Designing a nanobody against CutA1

The target is CutA1, a divalent ion tolerance protein from Thermodesulfobacteriota.

Target sequence: MDVIIFYVTCGSEAEAQKIAKALLEERLIACANLYPAIKSLYWWEGKIQEDHEVVLIMKTRKDLAPKVTTRVKELHSYECPCILTFSVKEGYEPFIDWIKKETGG

The binder is a 121-residue nanobody (VHH), starting from: QVQLVESGGGMVQPGGSLRLSCAASGFTFSNYSMSWVRRAPGKGPEWVSVIKSNGGSPSYADSVEGRFTISRDNAKNTLYLQMNSLKPEDTALYYCARPNRFNPRSLSDYWGQGTQVTVSS

A model of the two together, with the target as the first chain:
């Protein structure tokens, strides 16, 4: 499967929108979904932190993953942002074709 | 020991400007993101701005966007906040902070003692 899903957490909806719009304009992703309010719990320096964040989900071609990672890091305000990928095992072929078309594939 | 010392606060009229400085010592300043946090009278801490270790991708709270500019000088181990078009609601104790690497909007364990900014007629 030549498409991939990105999972990125952001500090605000405005940040997530800025990143999503930039990557769409550059044709590095085909679409983005935002979950505007999540609670995050995580370890930092021996303590569990509790924050509110936004989840940014992006869909693109697998071969663009390094470029997407670089651009998200550049645009992101975090020193160490959560940038993870999930492989797509199978999907609705017309939607997969659309992803490839919109990202120059 | 991490030490963060803020300066440059004071009293200013609405519409005025101030420049805050933060002198950092006890750690390799150029390896860390730095942030400004403020505490208004009777309120909890509010994240104001963050800048990455290399000076990239500064980010601001909505309430200050377009009026405040964060910057850093890694050669001088100094963080700055230029505050323009100040409003009475900007009145607060301003802290320099070294945020966590995973969410700079989270409360930091490393804060200075703060510098008071008062905006009033």
């Amino acid at each position: 499967m030549d498409v991939i899903i990105f999972y990125v957490t952001c500090g605000s909806e405005a940040e997530a929108q800025k990143i999503a719009k930039a990557l769409l304009e550059e044709r590095l992703i085909a679409c983005a979904n935002l979950y505007p309010a999540i609670k995050s719990l995580y370890w930092w320096e021996g303590k569990i932190q509790e924050d509110h964040e936004v989840v940014l989900i992006m869909k693109t071609r697998k071969d663009l993953a390094p470029k997407v990672t670089t651009r998200v890091k550049e645009l992101h305000s975090y020193e160490c942002p959560c940038i993870l990928t999930f492989s797509v095992k199978e999907g609705y072929e017309p939607f997969i074709d659309w992803i490839k078309k919109e990202t120059g594939g | 020991q991490v030490q963060l010392v803020e300066s440059g606060g004071g009293m200013v009229q609405p519409g005025g400007s101030l420049r805050l400085s933060c002198a950092a010592s006890g750690f390799t300043f150029s390896n860390y993101s730095m942030s400004w946090v403020r505490r208004a009278p009777g309120k909890g801490p509010e994240w104001v701005s963050v800048i990455k270790s290399n000076g990239g991708s500064p980010s601001y709270a909505d309430s200050v966007e377009g009026r405040f500019t964060i910057s850093r000088d890694n050669a001088k181990n100094t963080l700055y906040l230029q505050m323009n078009s100040l409003k009475p609601e900007d009145t607060a104790l301003y802290y320099c902070a070294r945020p966590n690497r995973f969410n700079p909007r989270s409360l930091s364990d490393y804060w200075g003692q703060g510098t008071q900014v008062t905006v009033s007629s």

The site combines a target loop running from His76 to Cys80, the helix end just before it, and strands bearing Tyr42, Trp44 and Asp51. It offers aromatic rings, acidic side chains and exposed backbone. Numbering is sequential along each chain and follows no antibody scheme. Below, target residues are labelled as such, and all others are the binder's. Every structure and binding effect here comes from computation, not measurement.

1. Carrying Lys52→Ser + Arg101→Ile, the binder is predicted to bind far worse than the starting design, which stays. Originally, Lys52 in CDR2 hydrogen-bonds to the backbone of target Lys73 and His76, while Arg101 in CDR3 lies against target Trp44 and Glu79. The variant cannot be placed reliably on the target, so there are no new contacts to read, and neither substitution can be singled out.

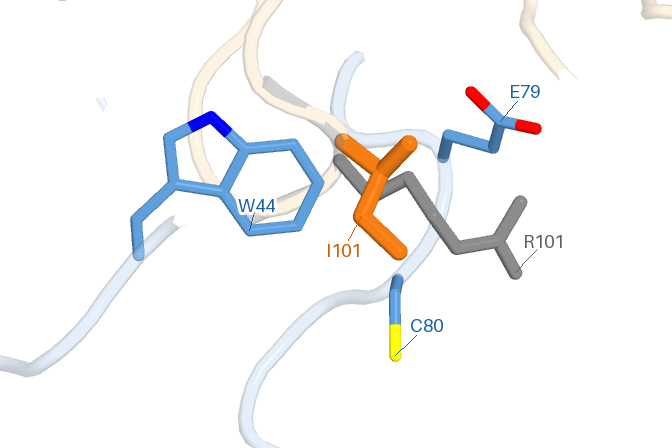
Arg101→Ile, with the old side chain gray, the new one orange, and target Trp44, Glu79 and Cys80 blue. Throughout, dashed lines are the polar contacts of just the one model drawn; a bond that most other predictions lack is treated as absent in the text.

2. Per the model, binding after Arg101→Phe + Ser106→Thr moves upward, making this the best design so far. Phe101 keeps arginine's packing partners and extends its backbone pairing from target Cys80 to Glu79. Thr106, like serine, hydrogen-bonds to target Asp51. A ring may suit the neighbouring target Trp44, and Asp109 no longer crowds the like charge of target Glu45, although Asn103 and Arg105 lose hydrogen bonds.

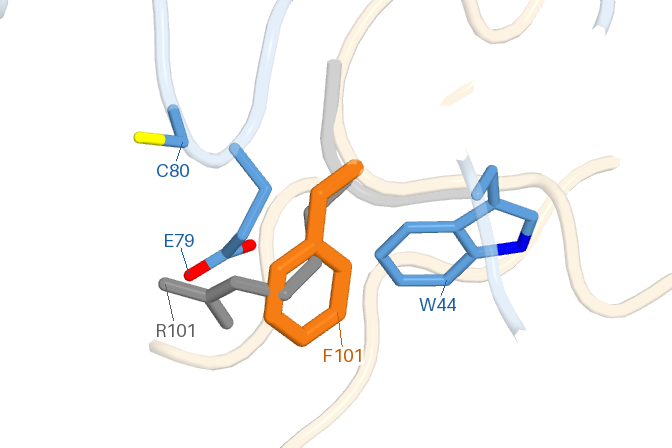
Arg101→Phe beside target Trp44, Glu79 and Cys80.

3. Think of Ser33→Asn + Asn100→Thr as neutral for predicted binding; it is not kept. In CDR1, position 33 trades a hydrogen bond to target Glu79 for one to the backbone of target Ser77. Thr100 still touches target Trp44 but lacks asparagine's bond to target Tyr42. Ser53 also lets go of target Glu79, though new contacts from Lys52, Phe102 and Arg105 may compensate.

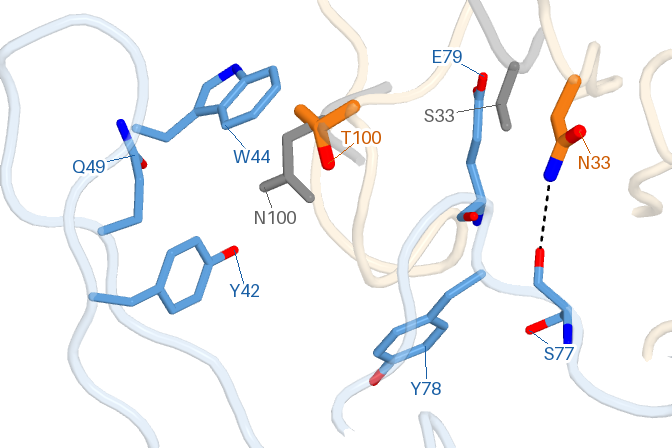
Ser33→Asn + Asn100→Thr among target Tyr42, Trp44, Ser77 and Glu79.

4. The thing to know about Phe101→Arg + Arg105→Ser is that it greatly weakens the modelled interaction, so it is dropped. Position 101 keeps its contacts. Arg105, however, had touched target Gly11, hydrogen-bonded to target Ser77 and formed a salt bridge with target Glu15, whereas serine holds nothing steadily. Losing that long, charged side chain is the likelier cause, though Asp109 also returns close to target Glu45.

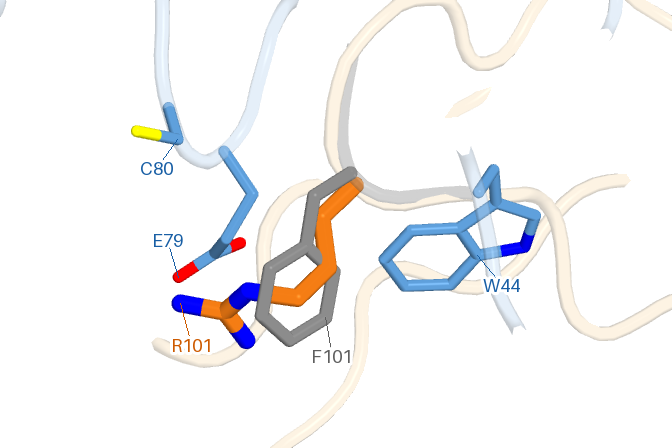
Phe101→Arg beside target Trp44, Glu79 and Cys80.

5. With Phe101→Tyr + Phe102→Arg, the binder is expected to bind worse than the best design so far, which stands. Tyr101 still packs but loses the backbone pairing with target Glu79 and Cys80. Phe102 had rested against target Tyr42, Trp44 and Cys80, and arginine retains only the tyrosine. New hydrogen bonds from Arg105 apparently do not cover these losses.

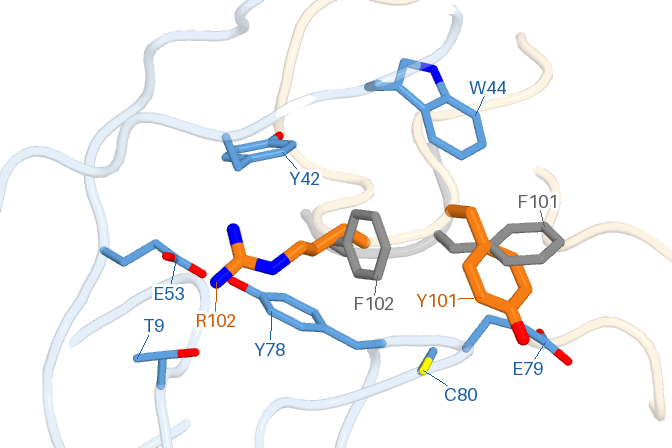
Phe101→Tyr + Phe102→Arg among target Tyr42, Trp44, Glu79 and Cys80.

6. After Phe101→Arg + Phe102→Tyr + Asn103→Tyr, computed binding rises, and all three are carried forward. Position 103 leaves target Asp51 and Tyr78 to lay its new ring against target Tyr42 and Glu53. Arg101 and Tyr102 contact target Cys80 but give up target Trp44. Ser57 and Arg105 gain bonds to the target backbone, while Arg98, Asn100 and Thr106 lose polar contacts. The gain may belong to the whole rearrangement.

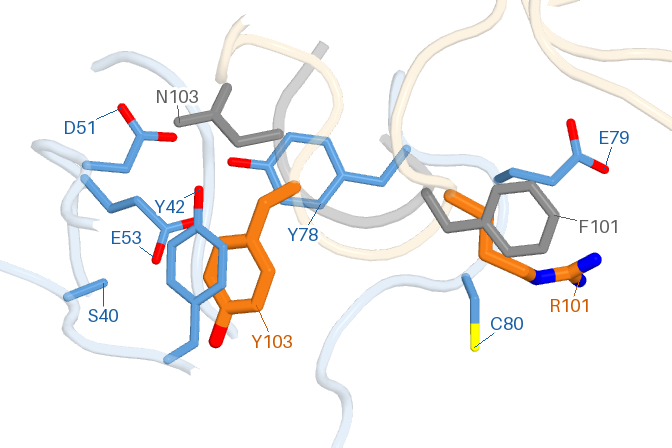
Phe101→Arg + Asn103→Tyr among target Tyr42, Asp51, Glu53, Glu79 and Cys80.

7. Think of Ser33→Ala + Ser59→Met as a predicted upgrade, giving a new best design so far. Ala33 gives up the hydrogen bond to target Glu79. Where Ser59 only grazed target Ser77, methionine settles against target Gly11, Ser77 and Tyr78, plausibly because its long, flexible side chain covers surface that serine cannot reach. Arg105 also gains a salt bridge to target Asp51 and a bond to the backbone of target His52.

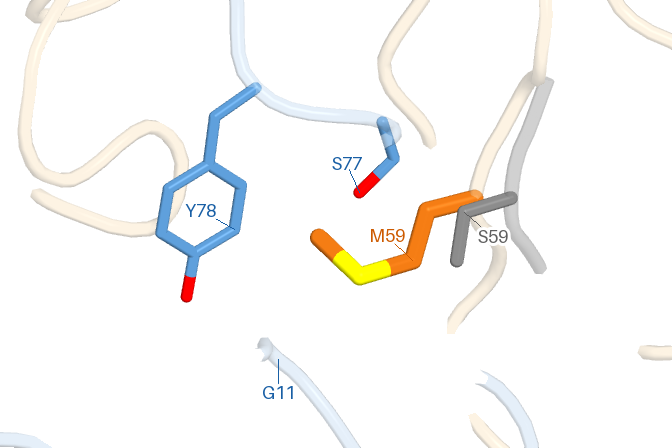
Ser59→Met beside target Gly11, Ser77 and Tyr78.

8. The thing to know about Ser57→Ala + Asp109→Ser is that it leaves the modelled interaction about the same, and it is not adopted. Without a hydroxyl, Ala57 loses the hydrogen bonds to the backbone of target Glu74 and Leu75. Ser109 replaces a like-charge encounter with target Glu45 by a hydrogen bond. These effects may cancel, or both may be small.

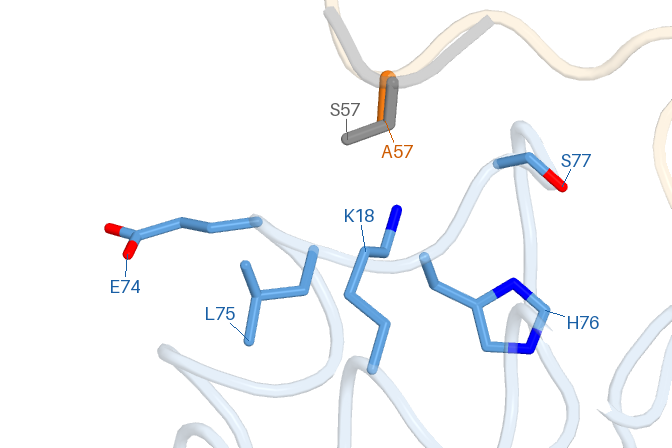
Ser57→Ala near target Glu74, Leu75, His76 and Ser77.

9. Carrying Ala33→Ser + Met59→Asn, the binder is predicted to bind far worse, so the step 7 design stays. Ser33 regains its bond to target Glu79. Asn59 hydrogen-bonds to target Ser77 but misses target Gly11 and Tyr78, and Arg105 loses the contacts it gained in step 7. Added hydrogen bonds seem a poor exchange for the arrangement around methionine.

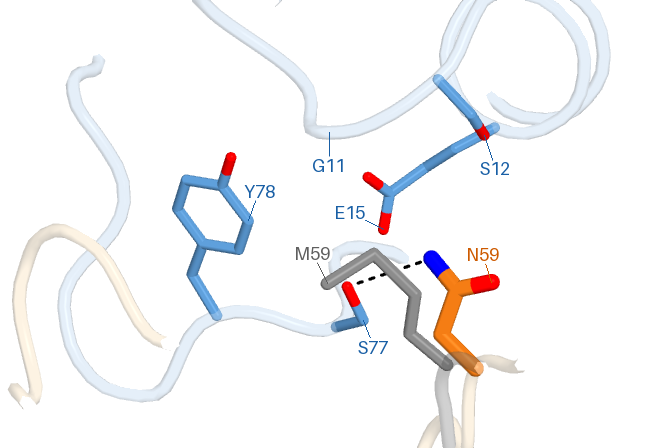
Met59→Asn near target Gly11, Ser77 and Tyr78.

10. Per the model, binding after Met59→Tyr + Thr106→Phe falls sharply, and both are discarded. Tyr59 reaches target Glu15 and the backbone of target Leu75, abandoning target Gly11 and Tyr78. Thr106 had been bonding to target Tyr42 and touching target Trp44; phenylalanine instead meets the charged target Asp51, whose salt bridge with Arg105 disappears. Either ring may be too bulky for its place.

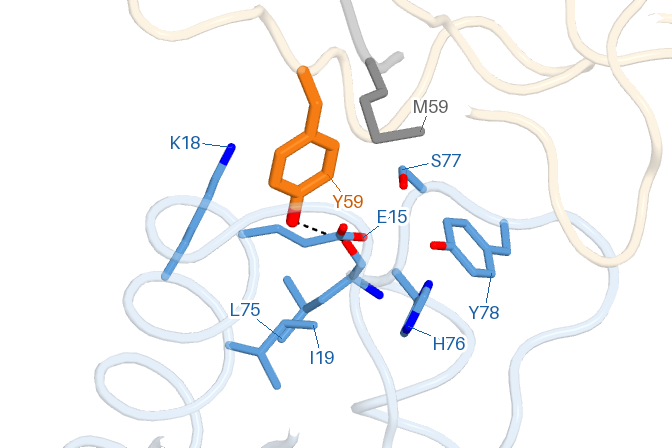
Met59→Tyr near target Glu15, Leu75, Ser77 and Tyr78.

11. Think of Asn31→Ser + Arg101→Lys as a neutral change in computed binding, and one that is not retained. Position 31 only brushes target Glu79 either way. Lysine reproduces arginine's packing against target Glu79 and Cys80 and its backbone bond to the latter, suggesting that arginine's particular tip is dispensable here.

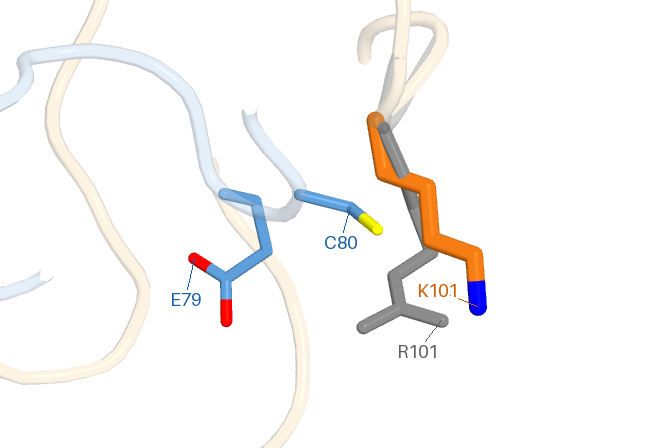
Arg101→Lys beside target Glu79 and Cys80.

12. The thing to know about Lys52→Thr + Met59→Leu + Asp109→Leu is that it severely weakens the predicted interaction, so none is kept. Lys52 had bonded to the backbone of target Lys73, Glu74 and His76 while lying along target Ser77 to Glu79. Threonine touches only target Ser77, Leu59 keeps only target Gly11, and Leu109 hardly meets target Glu45. The binder shifts and Arg105 loses contacts, probably reflecting a loosened CDR2.

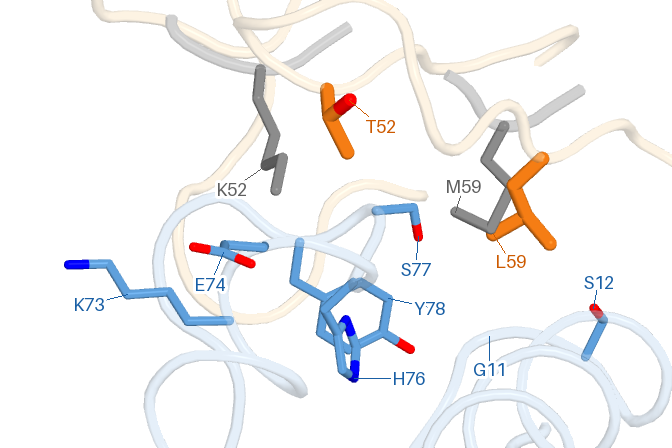
Lys52→Thr + Met59→Leu among target Gly11, Lys73, Glu74, His76, Ser77 and Tyr78.

13. With Ala33→His + Ser57→Asn + Asn100→Val, the binder is expected to bind far worse, and the variant is set aside. Previously, Ala33 sat just off target Glu79, Ser57 bonded to the backbone of target Glu74 and Leu75, and Asn100 touched target Trp44. No trustworthy complex emerges, so contacts cannot explain the drop.

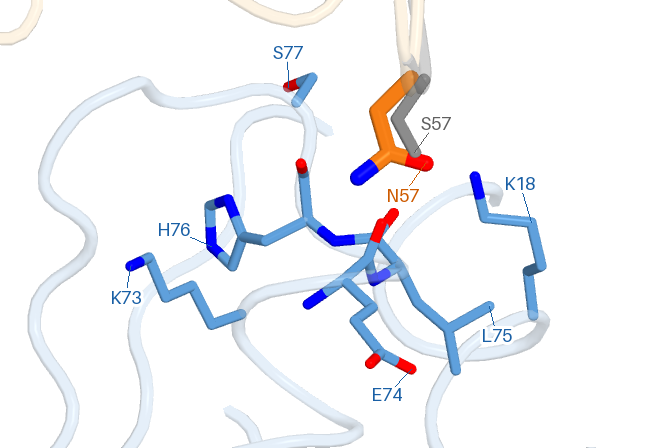
Ser57→Asn, laid onto the earlier design's pose, near target Glu74, Leu75 and His76.

14. After Lys52→Leu + Tyr103→Phe, modelled binding moves steeply downward, and the best design so far is unchanged. The variant's placement is uncertain. Chemically, phenylalanine preserves the ring that met target Tyr42 and Glu53, whereas leucine's side chain cannot donate lysine's hydrogen bonds. That makes position 52 the stronger suspect, without isolating it.

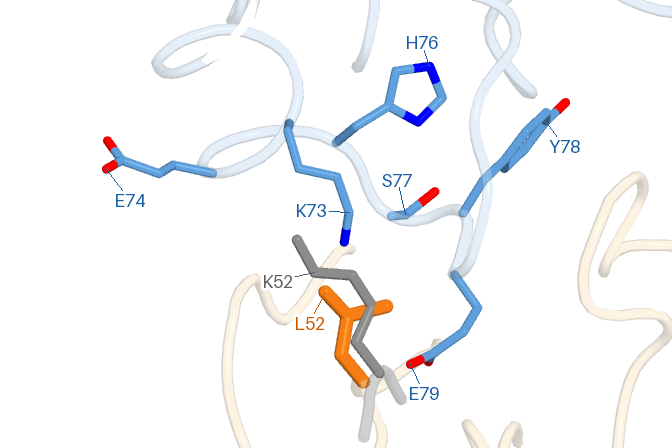
Lys52→Leu near target Lys73, Glu74, His76 and Tyr78.

15. Think of Ala33→Ser + Arg105→Ser + Ser108→Thr as a large predicted downgrade; none goes forward. Ser105 hydrogen-bonds to target Asp51 but lacks arginine's salt bridge and its reach to the backbone of target Gly11 and His52. Ser33 bonds to target Glu79, and the previously idle position 108 meets target Trp44 and Gln49, while the binder shifts. As in step 4, losing Arg105 is a plausible cause.

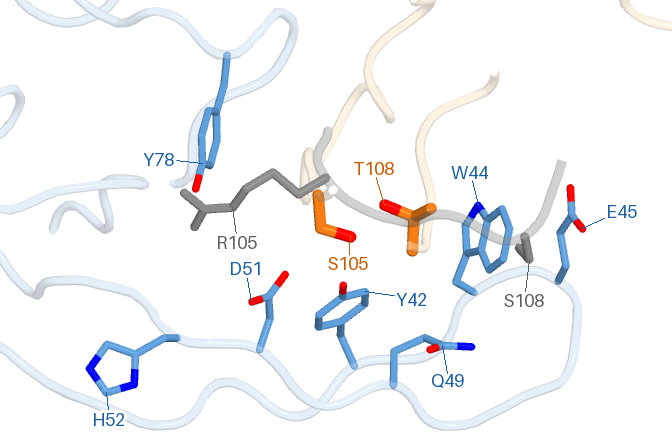
Arg105→Ser + Ser108→Thr among target Trp44, Gln49, Asp51 and His52.

16. The thing to know about Asn100→Tyr + Tyr102→Pro is that it greatly weakens the computed interaction, and it is rejected. Tyr100 keeps target Trp44 and adds target Tyr42 and the backbone of target Trp43. Pro102, however, scarcely reaches target Cys80, where tyrosine had packed, and Met59 and Arg101 lose some contacts. Proline's constrained backbone may distort CDR3, or the larger Tyr100 may displace it.

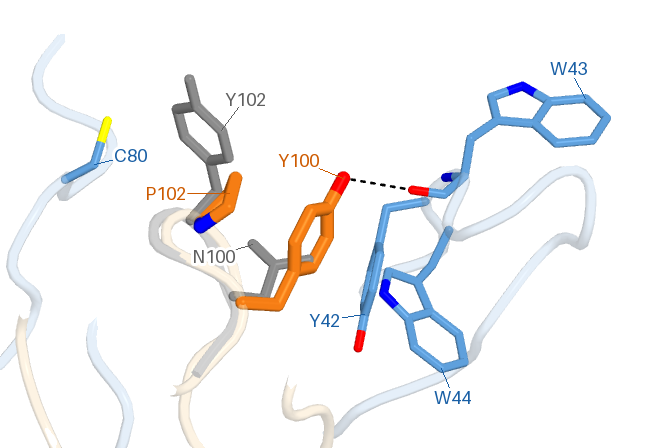
Asn100→Tyr + Tyr102→Pro beside target Tyr42, Trp43, Trp44 and Cys80.

17. Carrying Lys52→Gln + Arg101→Val + Thr106→Phe, the binder is predicted to bind far worse, and these are not kept. They remove the lysine that held the target backbone, the long side chain against target Glu79 and Cys80, and the threonine bonded to target Tyr42. With no dependable structure for the variant, the cause remains open.

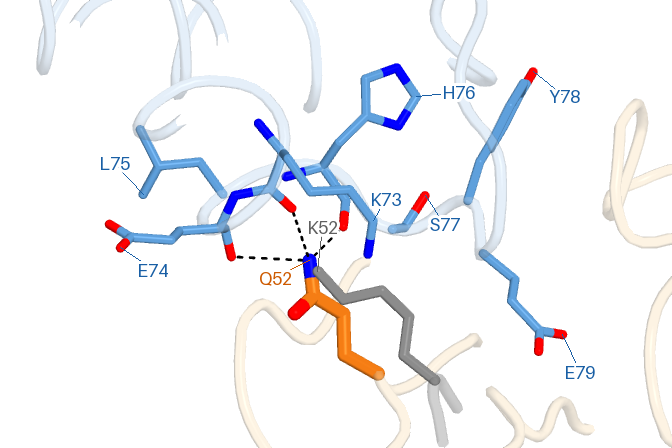
Lys52→Gln near target Lys73, Glu74, His76 and Glu79.

The best design overall comes from step 7 and is predicted to bind far better than the start, with a confidently modelled interface. It carries Ser33→Ala + Ser59→Met + Phe102→Tyr + Asn103→Tyr + Ser106→Thr.

Final sequence: QVQLVESGGGMVQPGGSLRLSCAASGFTFSNYAMSWVRRAPGKGPEWVSVIKSNGGSPMYADSVEGRFTISRDNAKNTLYLQMNSLKPEDTALYYCARPNRYYPRTLSDYWGQGTQVTVSS

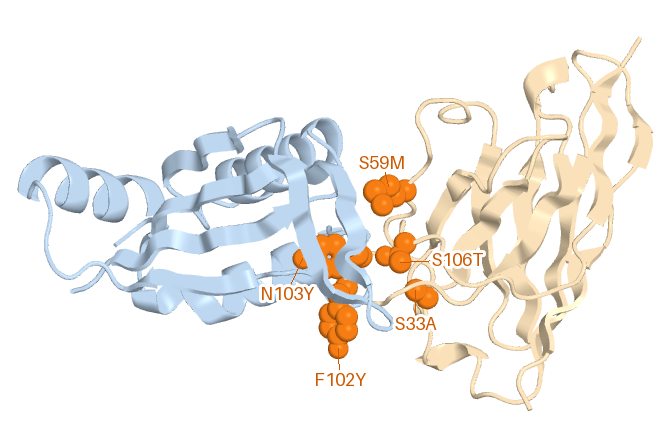
The final complex, with the target pale blue, the binder pale orange, and side chains that differ from the start as orange spheres.

Because substitutions always came in groups, what this target wants at each position is an inference. The predictions favor long, positive side chains at two anchors: Lys52 for the backbone around the target's helix end, and Arg105 for target Asp51 and nearby backbone. Every variant lacking either fares far worse. They also favor flexible, hydrophobic Met59 against target Gly11, Ser77 and Tyr78, and aromatic Tyr103 against target Tyr42. Small residues suit the supporting positions: Ala33, and the hydrogen-bonding Ser53, Ser57 and Thr106. Position 101 accepts arginine, lysine or, in an earlier setting, phenylalanine, each with its backbone paired to target Cys80, while 102 does best with a ring.

The predictions argue against replacing either anchor, and against asparagine, leucine or tyrosine at 59, arginine or proline at 102, and phenylalanine at 106. New hydrogen bonds elsewhere do not appear to repay the loss of these central contacts.